# Mutating a minibinder against Na+/H+ antiporter subunit E

The target is Na+/H+ antiporter subunit E from Marinilabiliaceae.

Target sequence: MRLIKKIYLIISFVIYYLMKLIQANLHIAYDILSPRIRVNPGFVWISLQVNTNAGILLLSNLLSMTPGTLSIEVSPDKKKLLVHCLYIKNELDIVADIEGMQKRIIELTQ

Starting binder: DKKLEALLLLLLFMFLMANVAQAAVYKAAKKSYKKLKDPPPEAREEYERDVNDEAREAFISPKKPFRSLFRKFFRKFF

Predicted complex (target, then binder):
């Protein structure tokens, strides 16, 4: 195992998450300034690709810290995560973003 | 300079407002979570409706005063 690779993955993940966080905040800020109501809240089940308890906890916390998403519960079989989304019409984009985040978490925790 | 500082302060306000709204949704989700313990079949639908309604209220309700504050702040610095 190479420590340099692990450090690189951590730094890359931090940058990745900060960019996603900025994007989420700008989206919400744009919506607040818009006279049109764009909020369309709903719930979605996300397939968990992360299979460690630490990875699931990290994913859940990061989603809840990101404005517009909130992790509600993990299914009893730990195969799905229930997420509340402010913008359910963006569901495909949210699913893709969470899958990308899961891939990076898998690399960090394994 | 002053314009950059004003922009950064505005982004901070936008960030804080987004997080306040998210915190309201979190509180509603946690408060209503008891409805999922040993639920009848419709309890989940009621839970989801309650959380979604709170999300709309938490986000829509502050929208007008935030836009007013934003215009006032923006005109002062830009």
């Amino acid at each position: 195992m190479r420590l340099i690779k692990k450090i690189y993955l951590i730094i890359s993940f931090v940058i990745y998450y900060l960019m996603k966080l900025i994007q989420a905040n700008l989206h919400i800020a744009y919506d607040i300034l818009s006279p049109r109501i764009r909020v369309n809240p709903g719930f979605v089940w996300i397939s968990l690709q992360v299979n460690t308890n630490a990875g699931i906890l990290l994913l859940s916390n990061l989603l809840s810290m990101t404005p517009g998403t909130l992790s509600i519960e993990v299914s009893p079989d730990k195969k799905k995560l229930l997420v509340h989304c402010l913008y359910i019409k963006n569901e495909l984009d949210i699913v893709a973003d969470i899958e990308g985040m899961q891939k990076r978490i898998i690399e960090l925790t394994q | 300079d002053k314009k950059l500082e004003a922009l950064l302060l505005l982004l901070l306000f936008m960030f804080l407002m987004a997080n306040v709204a998210q915190a309201a949704v979190y509180k509603a989700a946690k408060k209503s979570y008891k409805k999922l313990k040993d639920p009848p079949p419709e309890a989940r639908e009621e839970y989801e409706r309650d959380v979604n309604d709170e999300a709309r209220e938490a986000f829509i309700s502050p929208k007008k005063p935030f836009r007013s504050l934003f215009r006032k702040f923006f005109r002062k610095f830009f």

All structures and binding effects described here are computed predictions, not measurements.

## Design 1: Leu36Tyr, Asn52Arg and Arg67Asp

In the binder's first helix, Leu36 grazes target Glu73. In its second, Asn52 lies against target Pro41 and Phe43 and hydrogen-bonds to His84, while Arg67 touches target Leu33.

Once these mutations are made, the binder is predicted to grip the target more loosely. No reliable bound structure emerges. Arginine may be too long to reproduce asparagine's hydrogen bond, though any of the three changes could be responsible. The starting binder remains the working design, the best so far.

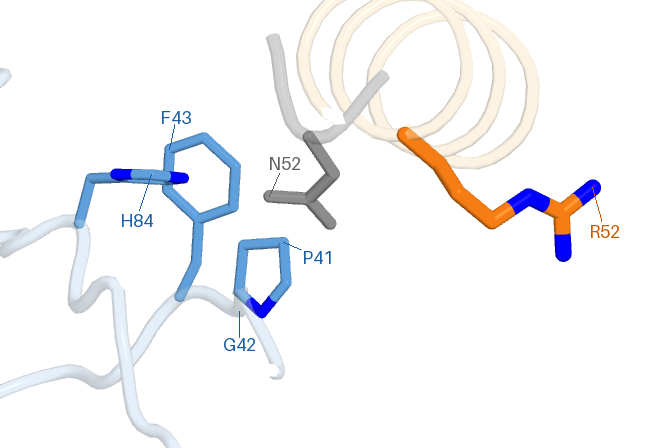
Asn52Arg is overlaid on the earlier pose near target Pro41, Phe43 and His84, with the old side chain gray, the new one orange and target residues blue. Dashes in these pictures mark polar contacts in a single prediction; the text follows the consensus of the predictions, so the two can differ.

## Design 2: Arg44Met, Glu48Ile and Ala55Ile

Along the second helix, Arg44 brushes target Trp45, Glu73 and Leu82, Glu48 rests on target Phe43, and Ala55 meets target Pro41.

Here the mutations lower predicted binding and are discarded. The binder's placement becomes uncertain. Isoleucine might crowd the space that alanine fills beside the proline, but its effect is not isolated.

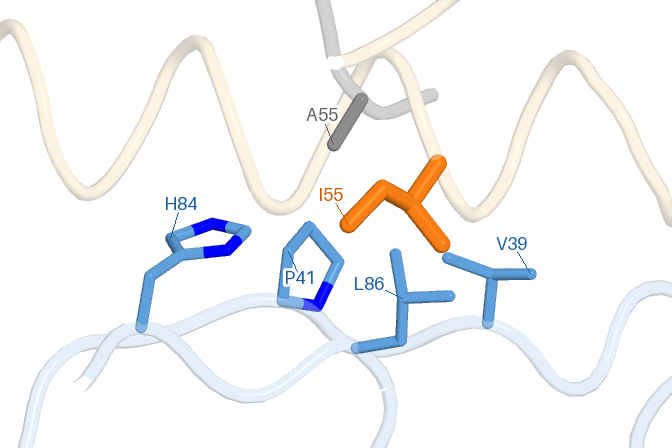
Ala55Ile is superimposed on the earlier pose beside target Val39, Pro41, His84 and Leu86.

## Design 3: Ala29Val

Binder Ala29, in the first helix, only just reaches target Leu70 and Ile72.

Relative to the working design, Ala29Val strengthens the predicted association and is carried forward. Valine sits against target Leu70 and His84, probably filling room that alanine leaves empty. Elsewhere, binder Asn19 gains a hydrogen bond to target Asn25 and binder Val25 meets target Leu86, while binder Tyr47 loses touch with target Phe43 and Ile72.

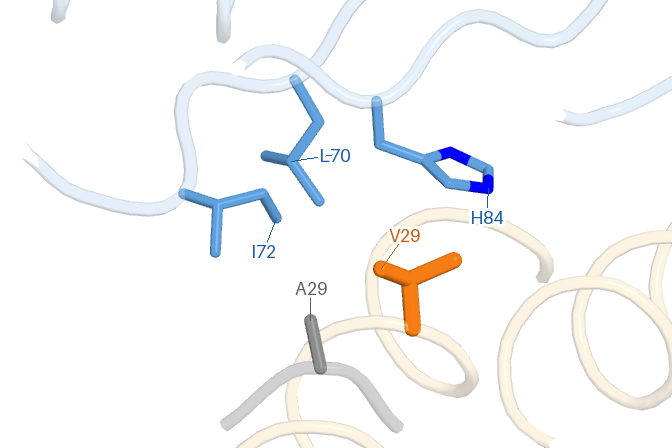
Ala29Val is shown with target Leu70, Ile72 and His84.

## Design 4: Glu48Leu

Binder Glu48 lies against the ring of target Phe43.

When Glu48Leu is introduced, predicted binding is essentially unchanged, so glutamate stays. Leucine touches the same ring. Glutamate's carbon stem may already supply what this contact needs, with its charge mattering little.

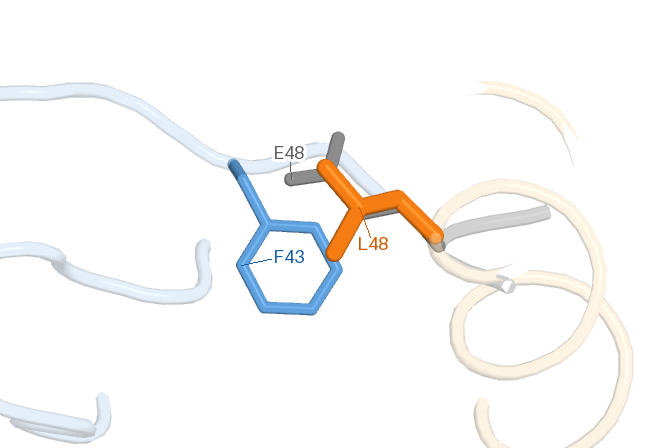
Glu48Leu is shown beside target Phe43.

## Design 5: Val51Ile

One helical turn along, binder Val51 also contacts target Phe43.

With Val51Ile, the binder is expected to hold the target about as tightly as before, and the mutation is not kept. Isoleucine's extra carbon finds no new partner, which may explain the level result.

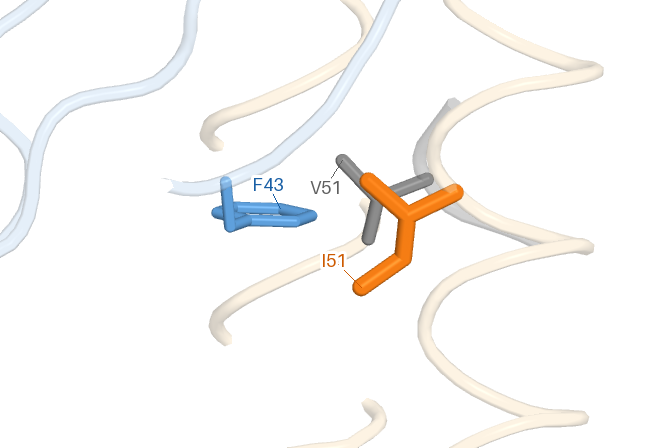
Val51Ile is shown beside target Phe43.

## Design 6: Ala18Met

Ala18, in the binder's first helix, nestles against Asn25, Ile28 and Ala29 on a target helix.

Here the mutation lowers predicted binding sharply and is dropped. The model cannot settle on a bound arrangement. The two helices probably approach too closely to accommodate methionine. Unlike position 29, this alanine site appears to be full already.

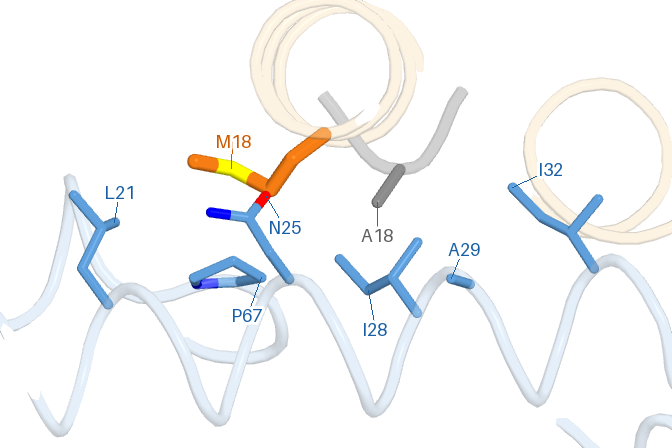
Ala18Met is shown among target Asn25, Ile28, Ala29, Ile32 and Pro67.

## Design 7: Glu48Phe, Lys63Gln and Arg67Ile

Binder Glu48 touches target Phe43. Lys63, in the second helix, forms a salt bridge with target Asp31, leans on Ile32 and hydrogen-bonds to the backbone of Asp31, Ser34 and Arg36. Binder Arg67 runs along target Ile32 to Pro35, bonding to the Leu33 backbone.

Relative to the working design, this set weakens the predicted association and is left behind. Binder Phe48 still meets target Phe43, but Gln63 keeps only the Ile32 contact and Ile67 has no stable partner. Losing lysine's network is a plausible cause, since its positive tip suits the backbone oxygens exposed where a target helix ends.

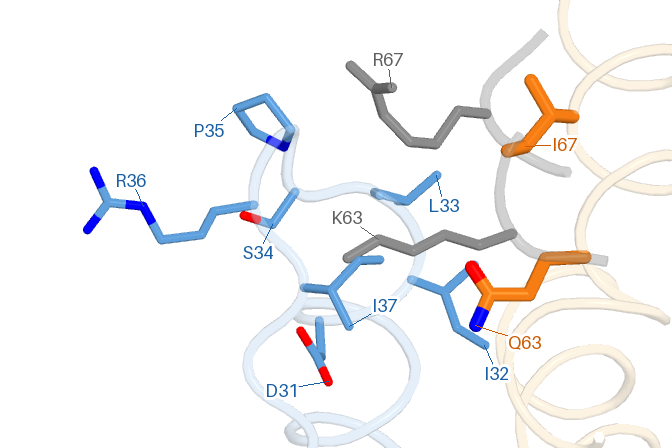
Lys63Gln and Arg67Ile are shown along target Asp31 to Ile37.

## Design 8: Phe66His and Arg67Gln

Binder Phe66 covers target Ile32, while neighboring Arg67 follows the target from Ile32 to Pro35.

When this pair is introduced, predicted binding is greatly weakened, and the working design stands. No dependable pose results. Polar histidine may be a poor partner for isoleucine, though the glutamine could contribute.

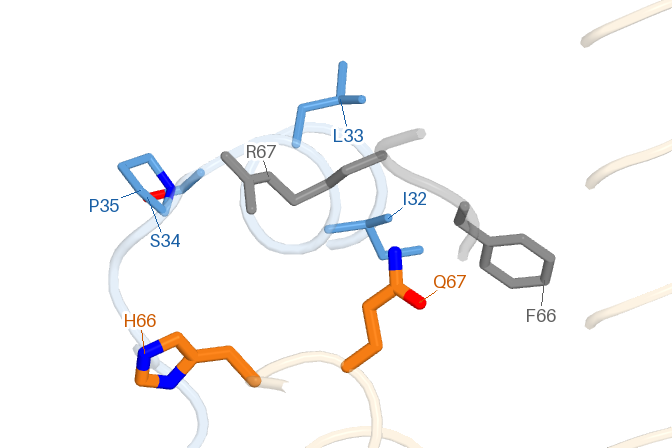
Phe66His and Arg67Gln are overlaid on the earlier pose near target Ile32, Leu33, Ser34 and Pro35.

## Design 9: Phe59Asp

Phe59 projects from the binder's second helix into a patch formed by target Ile28, Asp31, Ile32 and Val39.

Once Phe59Asp is made, the binder is predicted to grip far more loosely, so phenylalanine stays. The complex is no longer modelled with confidence. Aspartate likely leaves this mostly hydrophobic patch unfilled and brings a negative charge close to target Asp31.

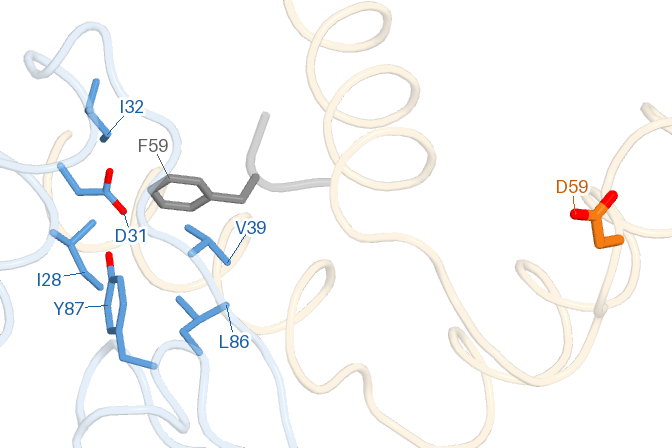
Phe59Asp is laid onto the earlier pose among target Ile28, Asp31, Ile32 and Val39.

## Design 10: Met14Ile and Asn52Leu

Met14, in the binder's first helix, touches target Ala29 and Leu33. Binder Asn52 adjoins target Pro41 and Phe43 and hydrogen-bonds to His84.

Here the mutations cut predicted binding steeply and are discarded. The binding mode is unresolved. Leucine's side chain cannot hydrogen-bond to the histidine, and branched isoleucine lacks methionine's reach; either could matter.

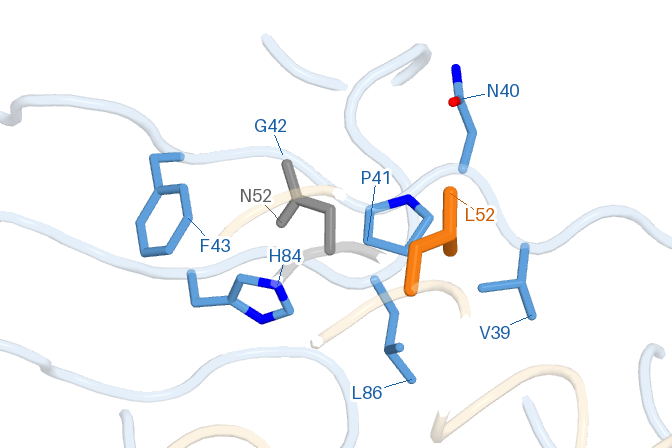
Asn52Leu is superimposed on the earlier pose near target Pro41, Phe43 and His84.

## Design 11: Val51Met, Phe66Met and Arg67Ala

Binder Val51 contacts target Phe43, Phe66 contacts target Ile32, and Arg67 spans target Ile32 to Pro35, bonding to the Leu33 backbone.

Relative to the working design, these mutations strengthen the predicted association, and all three are carried forward. Each methionine keeps its predecessor's partner, and Ala67 fits against target Ile32 and Leu33. Binder Arg71 takes over the bond to Leu33, while binder Arg56 gains one to the backbone of target Val39. Flexible hydrophobic side chains may let the helix seat better, but no single mutation can claim the gain.

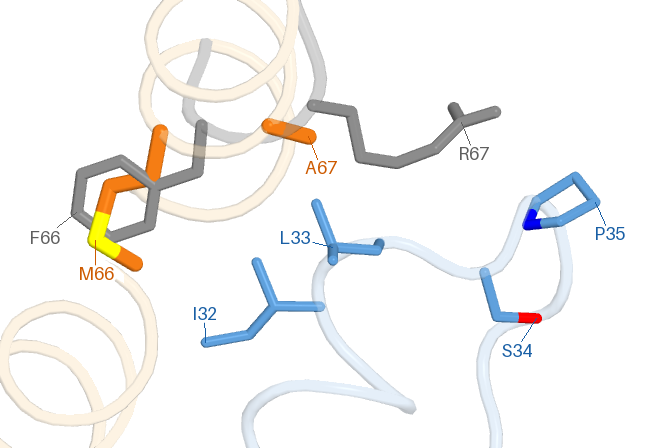
Phe66Met and Arg67Ala are shown with target Ile32, Leu33, Ser34 and Pro35.

## Design 12: Gln22Thr, Phe59Ile and Lys63His

Gln22, in the binder's first helix, touches target Pro67 and hydrogen-bonds to the backbone of Gly68 and Thr69. Binder Phe59 fills its hydrophobic patch, now including target Leu86, and Lys63 holds target Asp31 and the nearby backbone.

When these mutations are introduced, predicted binding is much weaker, and none is kept. No trustworthy pose is found. Each replacement is shorter, and histidine is mostly uncharged, so several contacts may fail together.

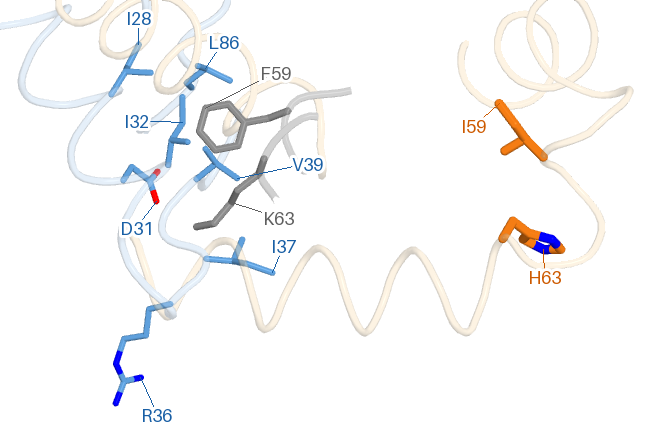
Phe59Ile and Lys63His are overlaid on the earlier pose near target Ile28, Asp31, Ile32 and Val39.

## Design 13: Arg56Pro, Phe59Tyr and Lys63Tyr

Binder Arg56 touches target Pro41 and bonds to the Val39 backbone. On the next helical turns, Phe59 sits by target Ile28 and Ile32, and Lys63 pairs with target Asp31.

With these mutations, the binder is expected to hold on far more loosely, and the working design stands. Its position on the target is uncertain. Proline may distort the helix, and tyrosine cannot form lysine's salt bridge, so this says little about Phe59Tyr alone.

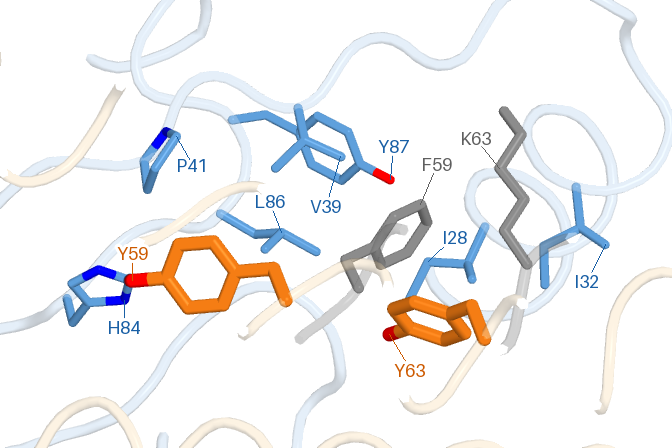
Phe59Tyr and Lys63Tyr are shown with target Ile28, Ile32, Val39 and Leu86.

## Design 14: Gln22Asn, Asn52Ile and Phe59Leu

Binder Gln22 bonds to the backbone of target Gly68 and Thr69, Asn52 bonds to target His84, and Phe59 covers the patch around target Ile28.

Here the mutations lower predicted binding substantially and are dropped. No convincing complex forms in the model. Losing the histidine bond and the aromatic ring could account for this, leaving the effect of Gln22Asn unknown.

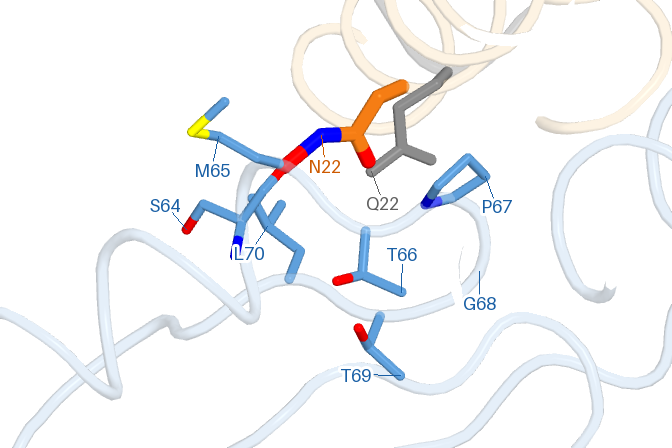
Gln22Asn is shown beside target Pro67, Gly68 and Thr69.

## Design 15: Gln22Asp and Tyr26Lys

Binder Gln22 meets target Pro67 and the backbone of Gly68 and Thr69. One turn away, Tyr26 rests on target Leu70.

Relative to the working design, the pair strengthens the predicted association and is adopted. Asp22 keeps the Pro67 contact and the Gly68 bond. Lys26 still touches Leu70 and adds hydrogen bonds to the backbone of target Ser64, Thr66 and Thr69, while binder Lys30 also reaches Leu70. Lysine's tip probably suits these backbone oxygens, and aspartate may help position it, though neither mutation is tested alone.

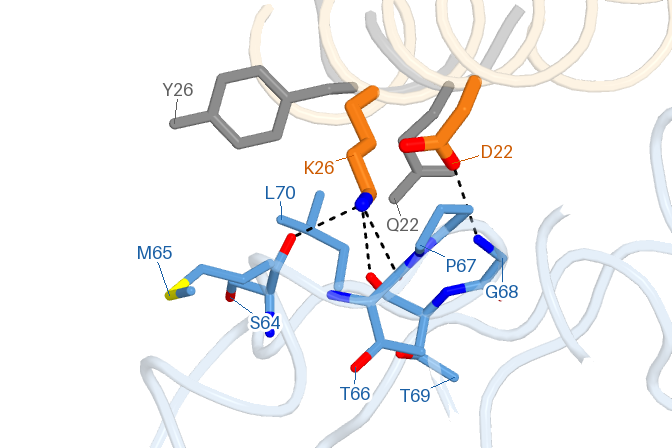
Gln22Asp and Tyr26Lys are shown along target Ser64 to Leu70.

## Design 16: Asp22Val and Ile60Phe

Binder Asp22 touches target Pro67 and bonds to the Gly68 backbone, while Ile60, in the second helix, contacts target Ile37.

When both mutations are introduced, predicted binding is severely weakened, so neither is retained. The pose becomes unreliable. Valine's side chain cannot make the backbone bond, and phenylalanine may be too bulky beside Ile37.

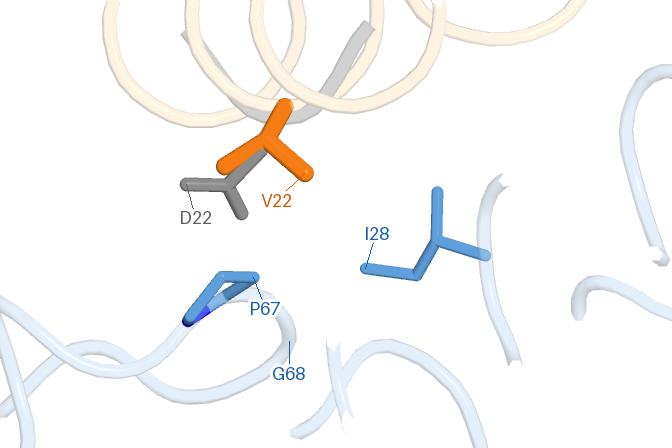
Asp22Val is shown with target Ile28, Pro67 and Gly68.

## Design 17: Asp22Val and Lys63Arg

Binder Asp22 bonds to target Gly68, and Lys63 combines its salt bridge to target Asp31 with bonds to the surrounding backbone.

Once these mutations are made, the binder is predicted to grip much more loosely, and they are discarded. Val22 keeps only the Pro67 contact, and binder Lys26 loses its bonds to target Thr66 and Thr69, consistent with aspartate supporting that lysine. Arg63 bonds to the backbone of target Asp31, Ile32 and Ser34 but lacks the salt bridge, so charge alone may not suffice.

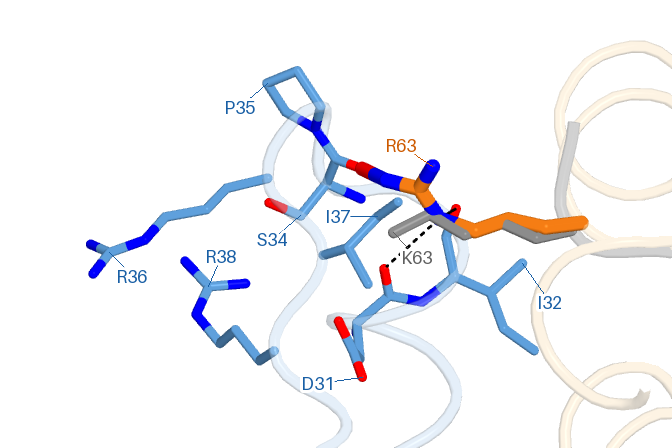
Lys63Arg is shown with target Asp31, Ile32, Ser34 and Arg36.

## Design 18: Met51Ile and Ala67Arg

Binder Met51 touches target Phe43, and Ala67 sits against target Ile32 and Leu33.

Here the mutations keep predicted binding steady and are not adopted. Ile51 retains the Phe43 contact. Arg67 touches Leu33 and bonds to the Ser34 backbone, while binder Arg71 loses its bond to Leu33, perhaps an even trade. This hints that Phe66Met matters in design 11, without proving it.

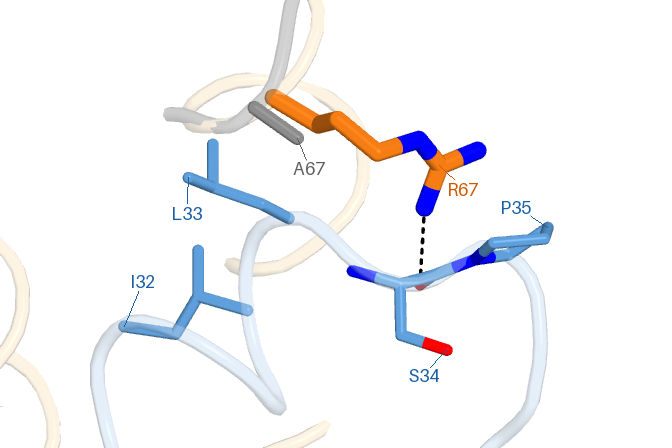
Ala67Arg is shown with target Ile32, Leu33, Ser34 and Pro35.

## The best design

Design 15 is the best overall, carrying Gln22Asp, Tyr26Lys, Ala29Val, Val51Met, Phe66Met and Arg67Ala. It is predicted to bind far better than the starting binder, with a confidently modelled interface.

Final binder: DKKLEALLLLLLFMFLMANVADAAVKKAVKKSYKKLKDPPPEAREEYERDMNDEAREAFISPKKPMASLFRKFFRKFF

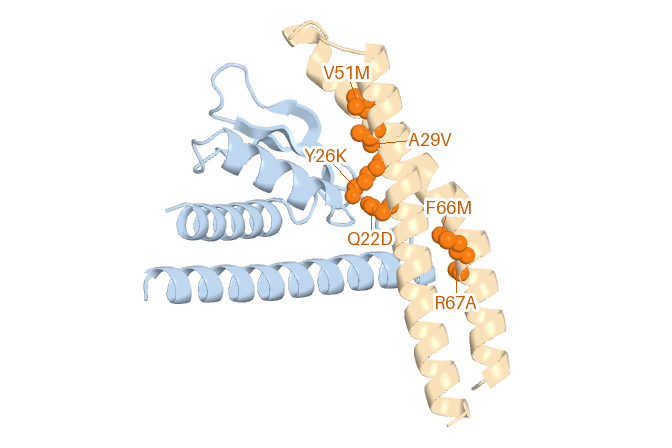
The final complex shows the target in pale blue and the binder in pale orange, with side chains that differ from the start as orange spheres.

## What this target wants from a binder

The predictions favor hydrophobic side chains sized to their sites: alanine at binder position 18 against the target helix, valine at 29 against target Leu70 and His84, and phenylalanine at 59 among target Ile28, Ile32, Val39 and Leu86. Each has support from a single mutation. Methionine at 66 also appears to suit target Ile32.

They also favor polar anchors, though this evidence comes from combined mutations. Binder Asp22 and Lys26 engage the backbone from target Ser64 to Thr69, Asn52 bonds to target His84, and Lys63 holds target Asp31 and the adjoining backbone.

Binder positions 48 and 51, beside target Phe43, appear tolerant, and 67 seems to accept alanine or arginine. The predictions argue against bulk at 18, a small charged residue at 59 and, less directly, valine at 22 or replacing Asn52 or Lys63.